Editing a nanobody against a HEPN domain-containing protein

The target is a HEPN domain-containing protein from Thermoplasmata.

Target sequence: MVEKKATSYSVEDAIKIADEIMKLGKDKKYNLGAFIHGLIFAQEYAIYSYKVPQQQIAIIKRDCHKYFKNINNQKKP

Starting nanobody, numbered sequentially along the chain: DVQLVESGGGLVQPGGSLRLSCAASESSIKDYAMAWYRQGPGEQRELVAVILSLGVTLYADSVKGRFTISRDNAKNMVYLLMSNLRPEDTAVYYCNRLKGEPWGQGTQVTVSS

Folding the sequences together gives this model.
């Protein structure tokens, strides 16, 4: 029996990775503009290197947007 | 390995409030995303709220606007303030690092008349 663990992940895995990346940027004290630009470069590099289908990218982006929309709705003074 | 102890659960009427606490020891939580999960009777454990290492918070749709996660890194504590509680919030609540192990014993929250 073959398990497909290499392609199986949860949104929690992605959130954890994103948090680690953002913390790295703060700890290294990167210039903010360079850091943001570098993140977009890394995204494009990954899409190119792993040949990520456009349909999958669109789904992932929509999913991520929902999470940040929920953040804004929870903010209170 | 971080050790986590949940507390603050209890019996509360619908519409009530509770504040859960998560005491961490053995290791600091400051560099980790921390989360509250819950498991109702006969259900899978589900993510309720996350607080990221830099302070951003995320919530499940079922609790947004009612629950507030917070952290105190100096005291190595995570909190969940639950307001306007409903019977469907009845569950054992667990604190952990996001995607972390092992699990603590949890703290029971029961919302009933």
């Amino acid at each position: 029996m073959v398990e497909k663990k290499a392609t199986s992940y949860s949104v929690e895995d992605a959130i954890k990775i994103a948090d680690e990346i953002m913390k790295l940027g703060k700890d290294k004290k990167y210039n903010l503009g360079a850091f943001i630009h570098g993140l977009i470069f890394a995204q494009e590099y990954a899409i190119y290197s792993y040949k990520v289908p456009q349909q999958q990218i669109a789904i992932i982006k929509r999913d991520c947007h929902k999470y940040f929309k929920n953040i804004n709705n929870q903010k209170k003074p | 390995d971080v050790q986590l102890v949940e507390s603050g659960g209890g019996l509360v009427q619908p519409g009530g409030s509770l504040r859960l606490s998560c005491a961490a020891s053995e290791s600091s939580i400051k560099d980790y995303a921390m989360a509250w999960y819950r498991q109702g009777p006969g259900e899978q454990r589900e993510l309720v709220a996350v607080i990221l290492s830099l302070g951003v918070t995320l919530y499940a749709d079922s609790v947004k606007g009612r629950f507030t996660i917070s952290r105190d890194n100096a005291k190595n504590m995570v909190y969940l303030l639950m307001s306007n509680l409903r019977p469907e919030d009845t569950a054992v609540y667990y604190c952990n690092r996001l995607k972390g192990e092992p699990w603590g014993q949890g703290t029971q929250v029961t919302v009933s008349s």

Every structure and effect described here is a computational prediction, and none has been confirmed by experiment.

What happens when the starting nanobody receives S53T in CDR2?

Result: The edit is predicted to be neutral, so the start remains the running best. Like serine, Thr53 hydrogen-bonds to the target's Asp19 through both backbone and side chain. Its extra methyl group adds contact with that aspartate without evident gain.

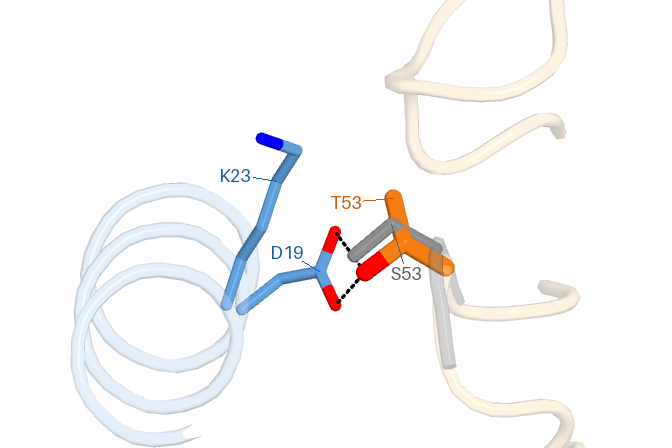
S53T beside target Asp19 and Lys23, with the old side chain gray, the new one orange and target residues blue. Dashes in these pictures mark polar contacts in a single prediction; the text counts only contacts that most of the models share.

How does a mutant with V50N and Y59W, both in CDR2, fare?

Result: The pair is predicted to be strongly deleterious and is dropped. Neither Val50 nor Tyr59 touches the target consistently in the start, and the mutant cannot be placed with confidence. The old contacts do not explain the loss.

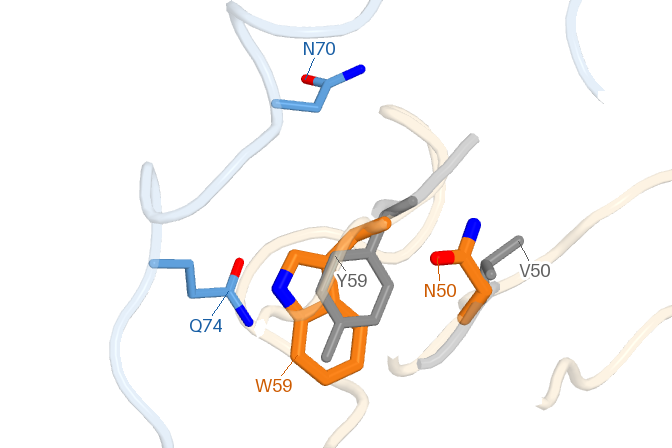
Y59W and V50N with target Asn70 and Gln74.

What does Y59F do alone?

Result: The prediction is neutral, and the start stands. Phe59 only grazes the target's Gln74, where tyrosine had no lasting contact. The tyrosine hydroxyl appears dispensable in this pose.

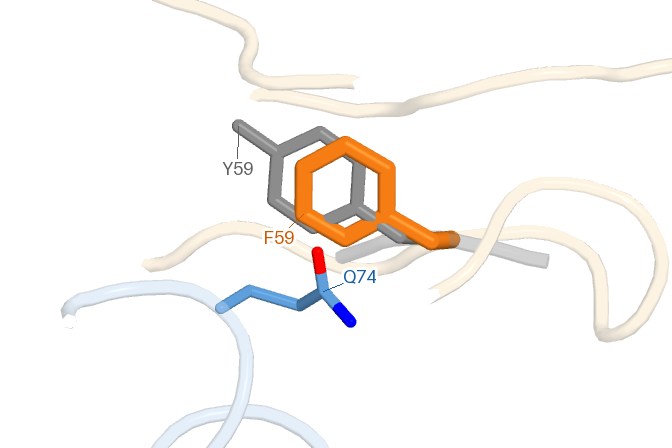
Y59F near target Gln74.

What follows from S28T in CDR1 together with L58W in CDR2?

Result: This mutant is predicted to be deleterious and is set aside. Ser28 has no regular partner, whereas Leu58 rests against the target's Ile15 and Ile71. The larger tryptophan may fit poorly in this arrangement, but no reliable pose emerges and the two effects cannot be separated.

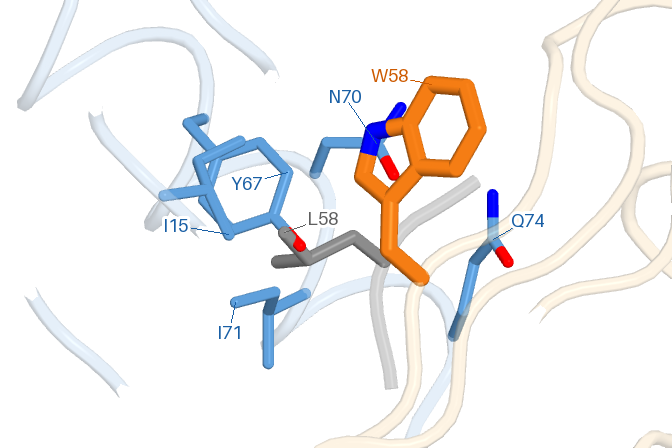
L58W among target Ile15, Tyr67, Asn70, Ile71 and Gln74.

How does the design respond to Y32K in CDR1?

Result: A neutral effect is predicted, and the edit is not kept. Tyr32 brushes the target's Asp19, and lysine makes no stable contact. The binder also loses Asp31's salt bridge to target Lys23, Tyr37's hydrogen bond to target Glu12 and Lys99's packing on target Asp13. The contacts do not show why this costs so little.

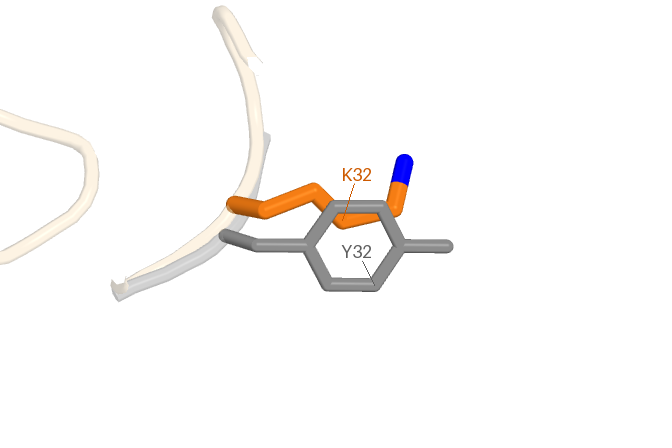
Y32K, with no target residue close enough to draw.

What about V56W in CDR2 combined with L98N in CDR3?

Result: The combination is predicted to be highly deleterious and is discarded. Val56 only skims the target's Ile71, but Leu98 lies against target Glu12, Ile15 and Lys16. Polar asparagine may spoil that packing, or tryptophan may crowd position 56; without a dependable pose, either is possible.

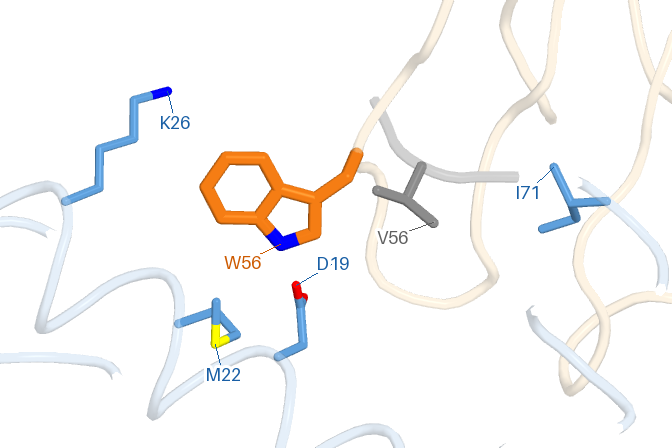
V56W with target Asp19, Met22, Lys26 and Ile71.

What happens when Y59W is paired with L98I?

Result: These edits are predicted to be beneficial, and both enter the running best. The nanobody shifts on the target, and Trp59 gains a backbone-to-backbone hydrogen bond with target Tyr67. Ile98 keeps leucine's contacts with target Glu12 and Lys16, though not Ile15. Since the new bond does not use the tryptophan ring, the gain may come from the altered seating, and neither edit can claim it alone.

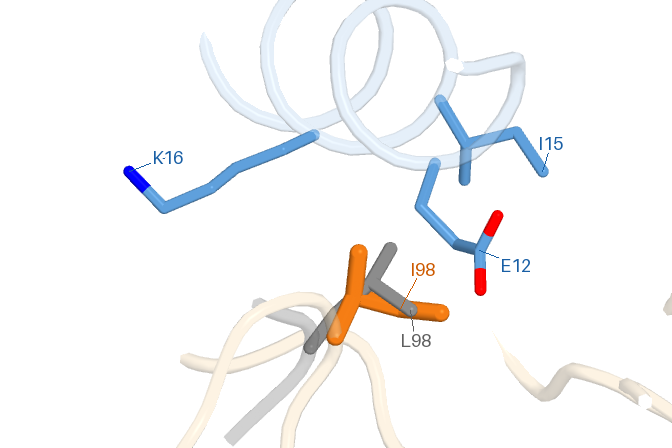
L98I beside target Glu12, Ile15 and Lys16.

With Trp59 and Ile98 in place, what does V50N do by itself?

Result: It is predicted to be strongly deleterious and is not kept. Val50 in the running best packs against the target's Ile15, and the mutant has no trustworthy pose. In these surroundings, an amide probably gives up a hydrophobic contact without finding a hydrogen-bond partner.

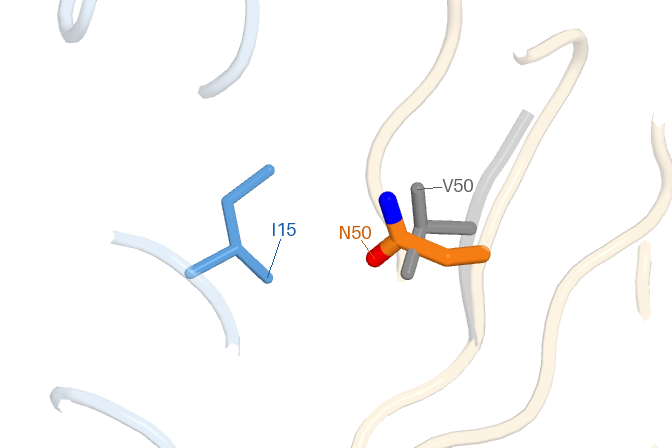
V50N next to target Ile15.

How does L52R in CDR2 compare with the running best?

Result: The prediction is severely deleterious, so leucine stays. Leu52 leans on the target's Asp19, which might seem to invite a positive charge, yet the arginine mutant finds no convincing placement. A charged group may be hard to bury so near the target's hydrophobic Ile15 and Ala18.

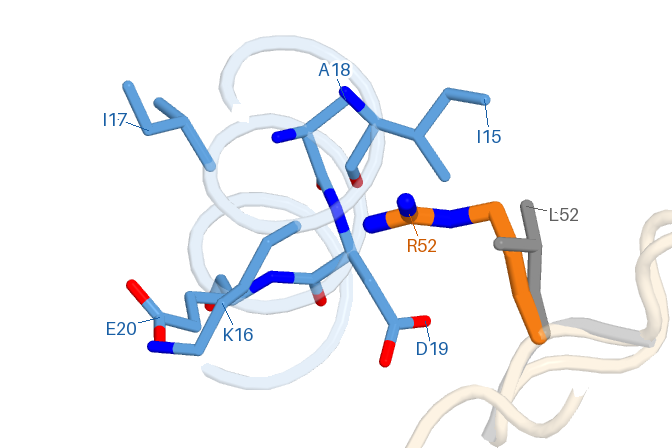
L52R laid onto the earlier design's pose, with target Ile15 through Glu20.

What is the effect of S53D and V56I, both in CDR2?

Result: Together they are predicted to be strongly deleterious, and both are dropped. Ser53 hydrogen-bonds to the target's Asp19, and Val56 now sits against target Phe68. The mutant's pose is uncertain. Repulsion between two aspartates is a plausible cause, although the larger isoleucine could contribute.

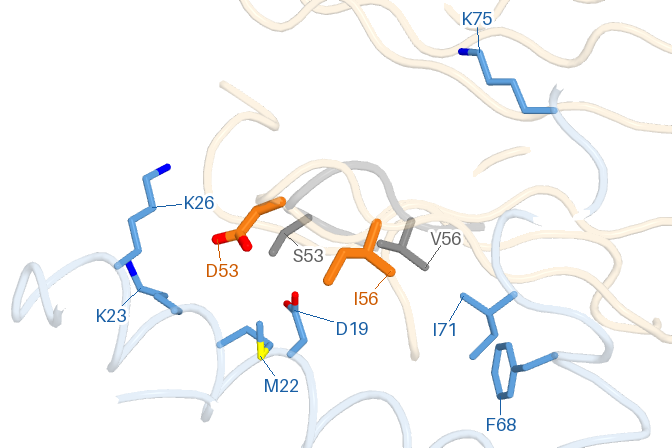
S53D and V56I with target residues including Asp19, Lys23, Phe68 and Ile71.

What comes of L52A together with the reversion W59Y?

Result: A deleterious effect is predicted, leaving the running best unchanged. Ala52 hardly reaches the target's Asp19, on which leucine packed. Tyr59 retains the backbone bond to target Tyr67 and adds contact with target Lys69, so that bond does not require tryptophan. Lost bulk at position 52 is the likelier cause, though it is not tested alone.

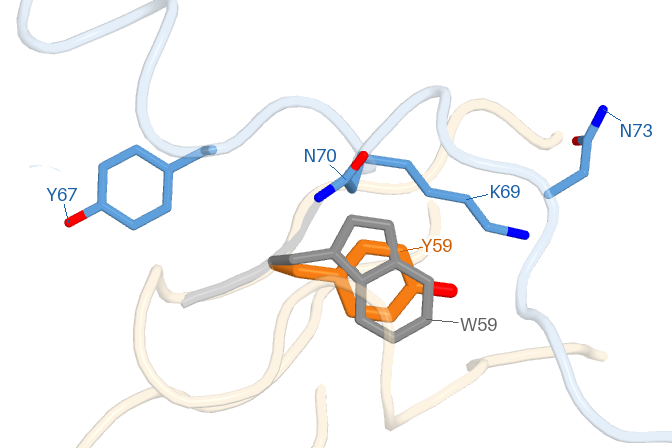
W59Y with target Tyr67, Lys69, Asn70 and Asn73.

How do S53T and I98V fare together?

Result: The mutant is predicted to be neutral and is not carried forward. Thr53 again preserves the hydrogen bonds to the target's Asp19 and adds some packing. The shorter Val98 keeps target Glu12 but loses Lys16. Both conservative edits seem tolerated, unless small effects cancel.

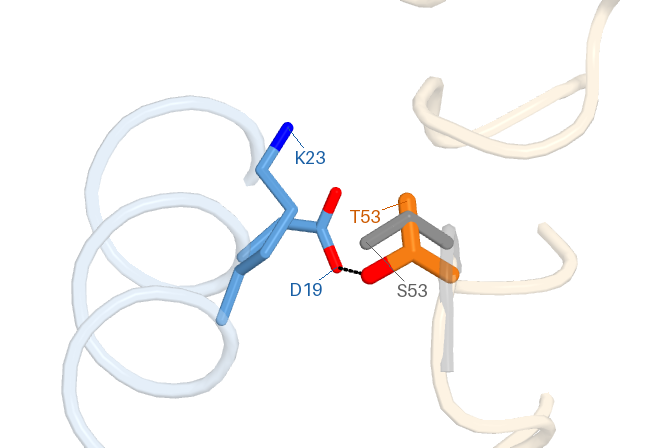
S53T beside target Asp19 and Lys23.

What happens when V50N is combined with L52W?

Result: The pair is predicted to be beneficial and becomes part of the running best. Where Leu52 packed only on target Asp19, Trp52 spreads across Ile15, Ala18, Asp19, Tyr67 and Phe68 and hydrogen-bonds to Tyr67. Asn50 trades valine's contact with target Ile15 for its own hydrogen bond to Tyr67.

The pose moves again. Binder Thr57 gains a backbone bond with target Asn72, and binder Leu58 leaves target Ile15 and picks up Asn70 and Ile71. The bonds from binder Trp59 to target Tyr67 and from binder Lys64 to the backbone of target Lys66 disappear. Because V50N alone was deleterious on the same design, Trp52 makes the difference, perhaps by seating the loop where asparagine has a partner. Whether Asn50 improves on valine here is untested.

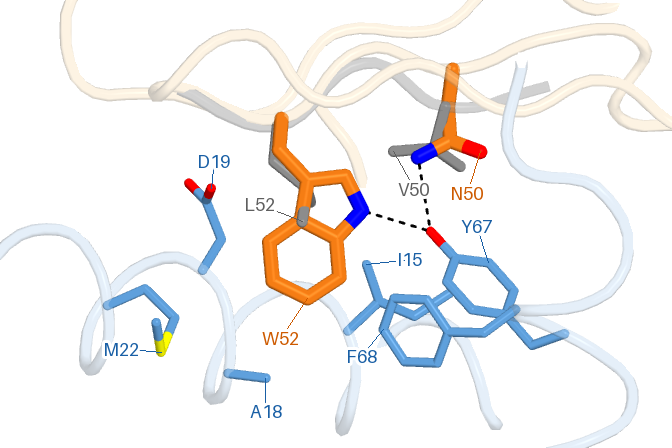
L52W and V50N with target Ile15, Ala18, Asp19, Met22, Tyr67 and Phe68.

With Asn50 and Trp52 included, what does L58W do alone?

Result: This edit is predicted to be beneficial and joins the running best. Trp58 keeps leucine's packing on target Tyr67, Asn70 and Ile71, gives up Phe68, and hydrogen-bonds to the Tyr67 backbone, which a leucine side chain cannot do. New contacts also link binder Leu47 to target Glu12, binder Val56 to target Ile71, and binder Lys64 to target Asn70. The same edit was deleterious alongside S28T in the start, so the intervening shifts may have made room for the ring.

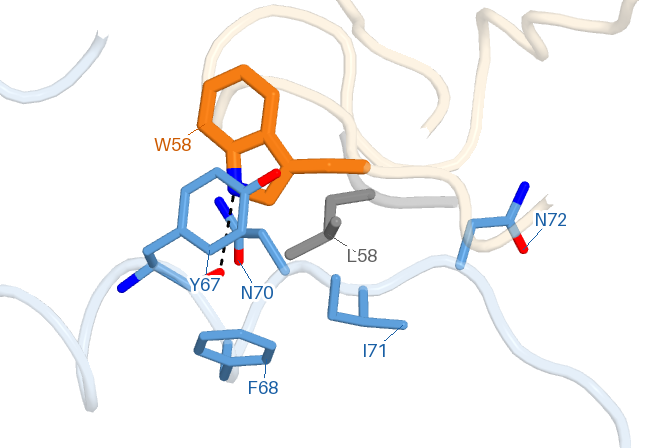
L58W among target Tyr67, Phe68, Asn70, Ile71 and Asn72.

What is the outcome of N50W in CDR2 with I98R in CDR3?

Result: The mutant is predicted to be highly deleterious and is discarded. It replaces Asn50, which bonds to target Tyr67, and Ile98, which packs on target Glu12 and Lys16, and no credible pose remains. Tryptophan may be too large, while arginine could meet repulsion from Lys16 despite the neighbouring acid.

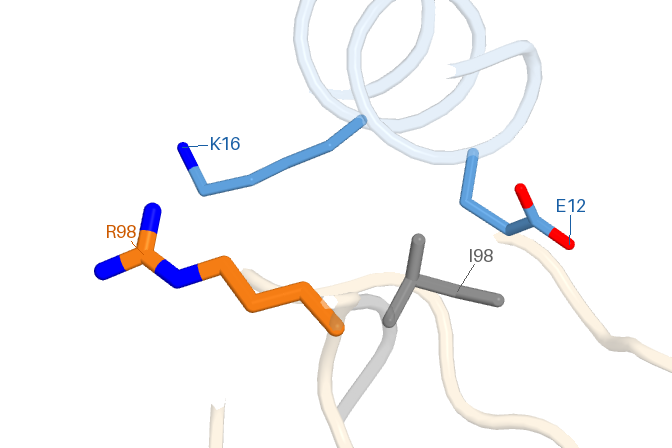
I98R beside target Glu12 and Lys16.

How does K30R in CDR1 affect the design?

Result: The effect is predicted to be neutral, and lysine is retained. Lys30 just brushes the target's Lys23, and Arg30 has no persistent contact. Exchanging one positive side chain for another at the rim seems to matter little.

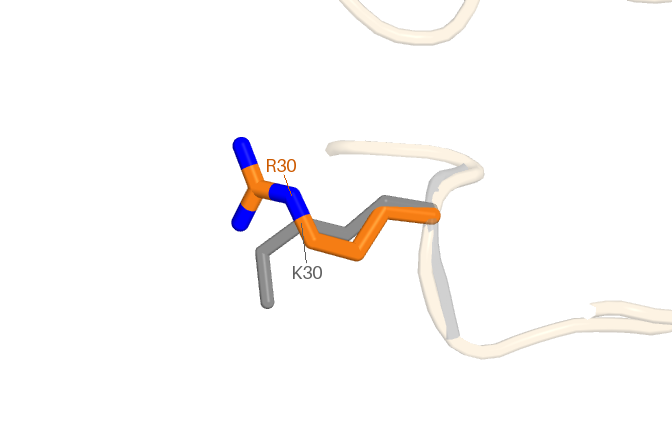
K30R, with no target residue near enough to draw.

What do N50Y and I98W do together?

Result: A strongly deleterious effect is predicted, and neither edit is kept. Aromatic rings replace the asparagine bonded to target Tyr67 and the isoleucine against target Glu12 and Lys16. The mutant cannot be positioned reliably. Crowding is a reasonable inference, but it could arise at either position or both.

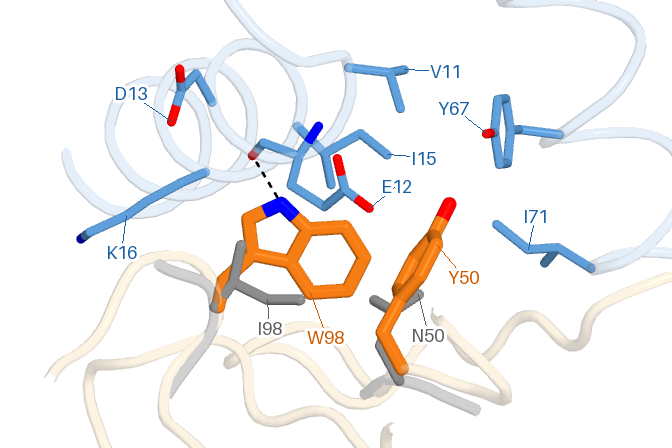
I98W and N50Y with target residues including Glu12, Ile15, Lys16 and Tyr67.

What results from D31S in CDR1 together with N50S?

Result: The pair is predicted to be deleterious, so the running best stands. Ser50 preserves the hydrogen bond to target Tyr67, but Ser31 loses aspartate's salt bridge to target Lys23 and only grazes Lys23 and Asp19. Binder Ile98 also loses target Lys16. The missing charge pair may be responsible, although it vanished without evident cost in the Y32K mutant, so the smaller Ser50 may matter too.

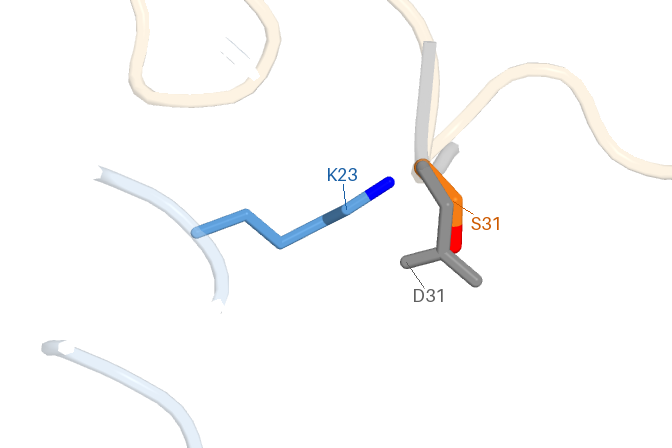
D31S beside target Lys23.

The overall best design carries V50N, L52W, L58W, Y59W and L98I. It is predicted to be far better than the start, with a confidently modelled interface.

Final sequence: DVQLVESGGGLVQPGGSLRLSCAASESSIKDYAMAWYRQGPGEQRELVANIWSLGVTWWADSVKGRFTISRDNAKNMVYLLMSNLRPEDTAVYYCNRIKGEPWGQGTQVTVSS

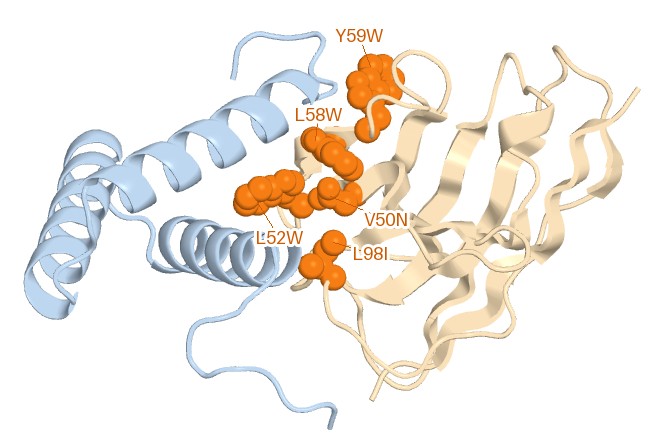
The final complex, with the target pale blue, the binder pale orange and side chains that differ from the start as orange spheres.

Against this target, the predictions favor an interface centred on CDR2. Tryptophan at binder position 52 covers the patch around target Ile15, Ala18, Tyr67 and Phe68. With it in place, a small polar residue at 50 can bond to target Tyr67, and tryptophan at 58 adds a hydrogen bond while packing on target Asn70 and Ile71. Binder Thr57 and Trp59 pair their backbones with target Asn72 and Asn70, respectively, and framework Asp61 and Lys64 also bond to Asn70.

Along the target's charged helical face, the predictions favor serine or threonine at binder position 53 for Asp19, and a branched aliphatic residue at 98 for Glu12 and Lys16. The best design also keeps Leu54 against target Met22, Lys23 and Lys26, Tyr37 bonded to target Glu12, and salt bridges from Asp31 to target Lys23 and from Lys99 to target Asp13.

The predictions argue against arginine at binder position 52 and against asparagine at 50 without Trp52. With less certainty, since these edits came in pairs, they also disfavor alanine at 52, aspartate at 53, aromatic rings at 50, larger residues at 56, serine at 31, and polar, charged or bulky side chains at 98.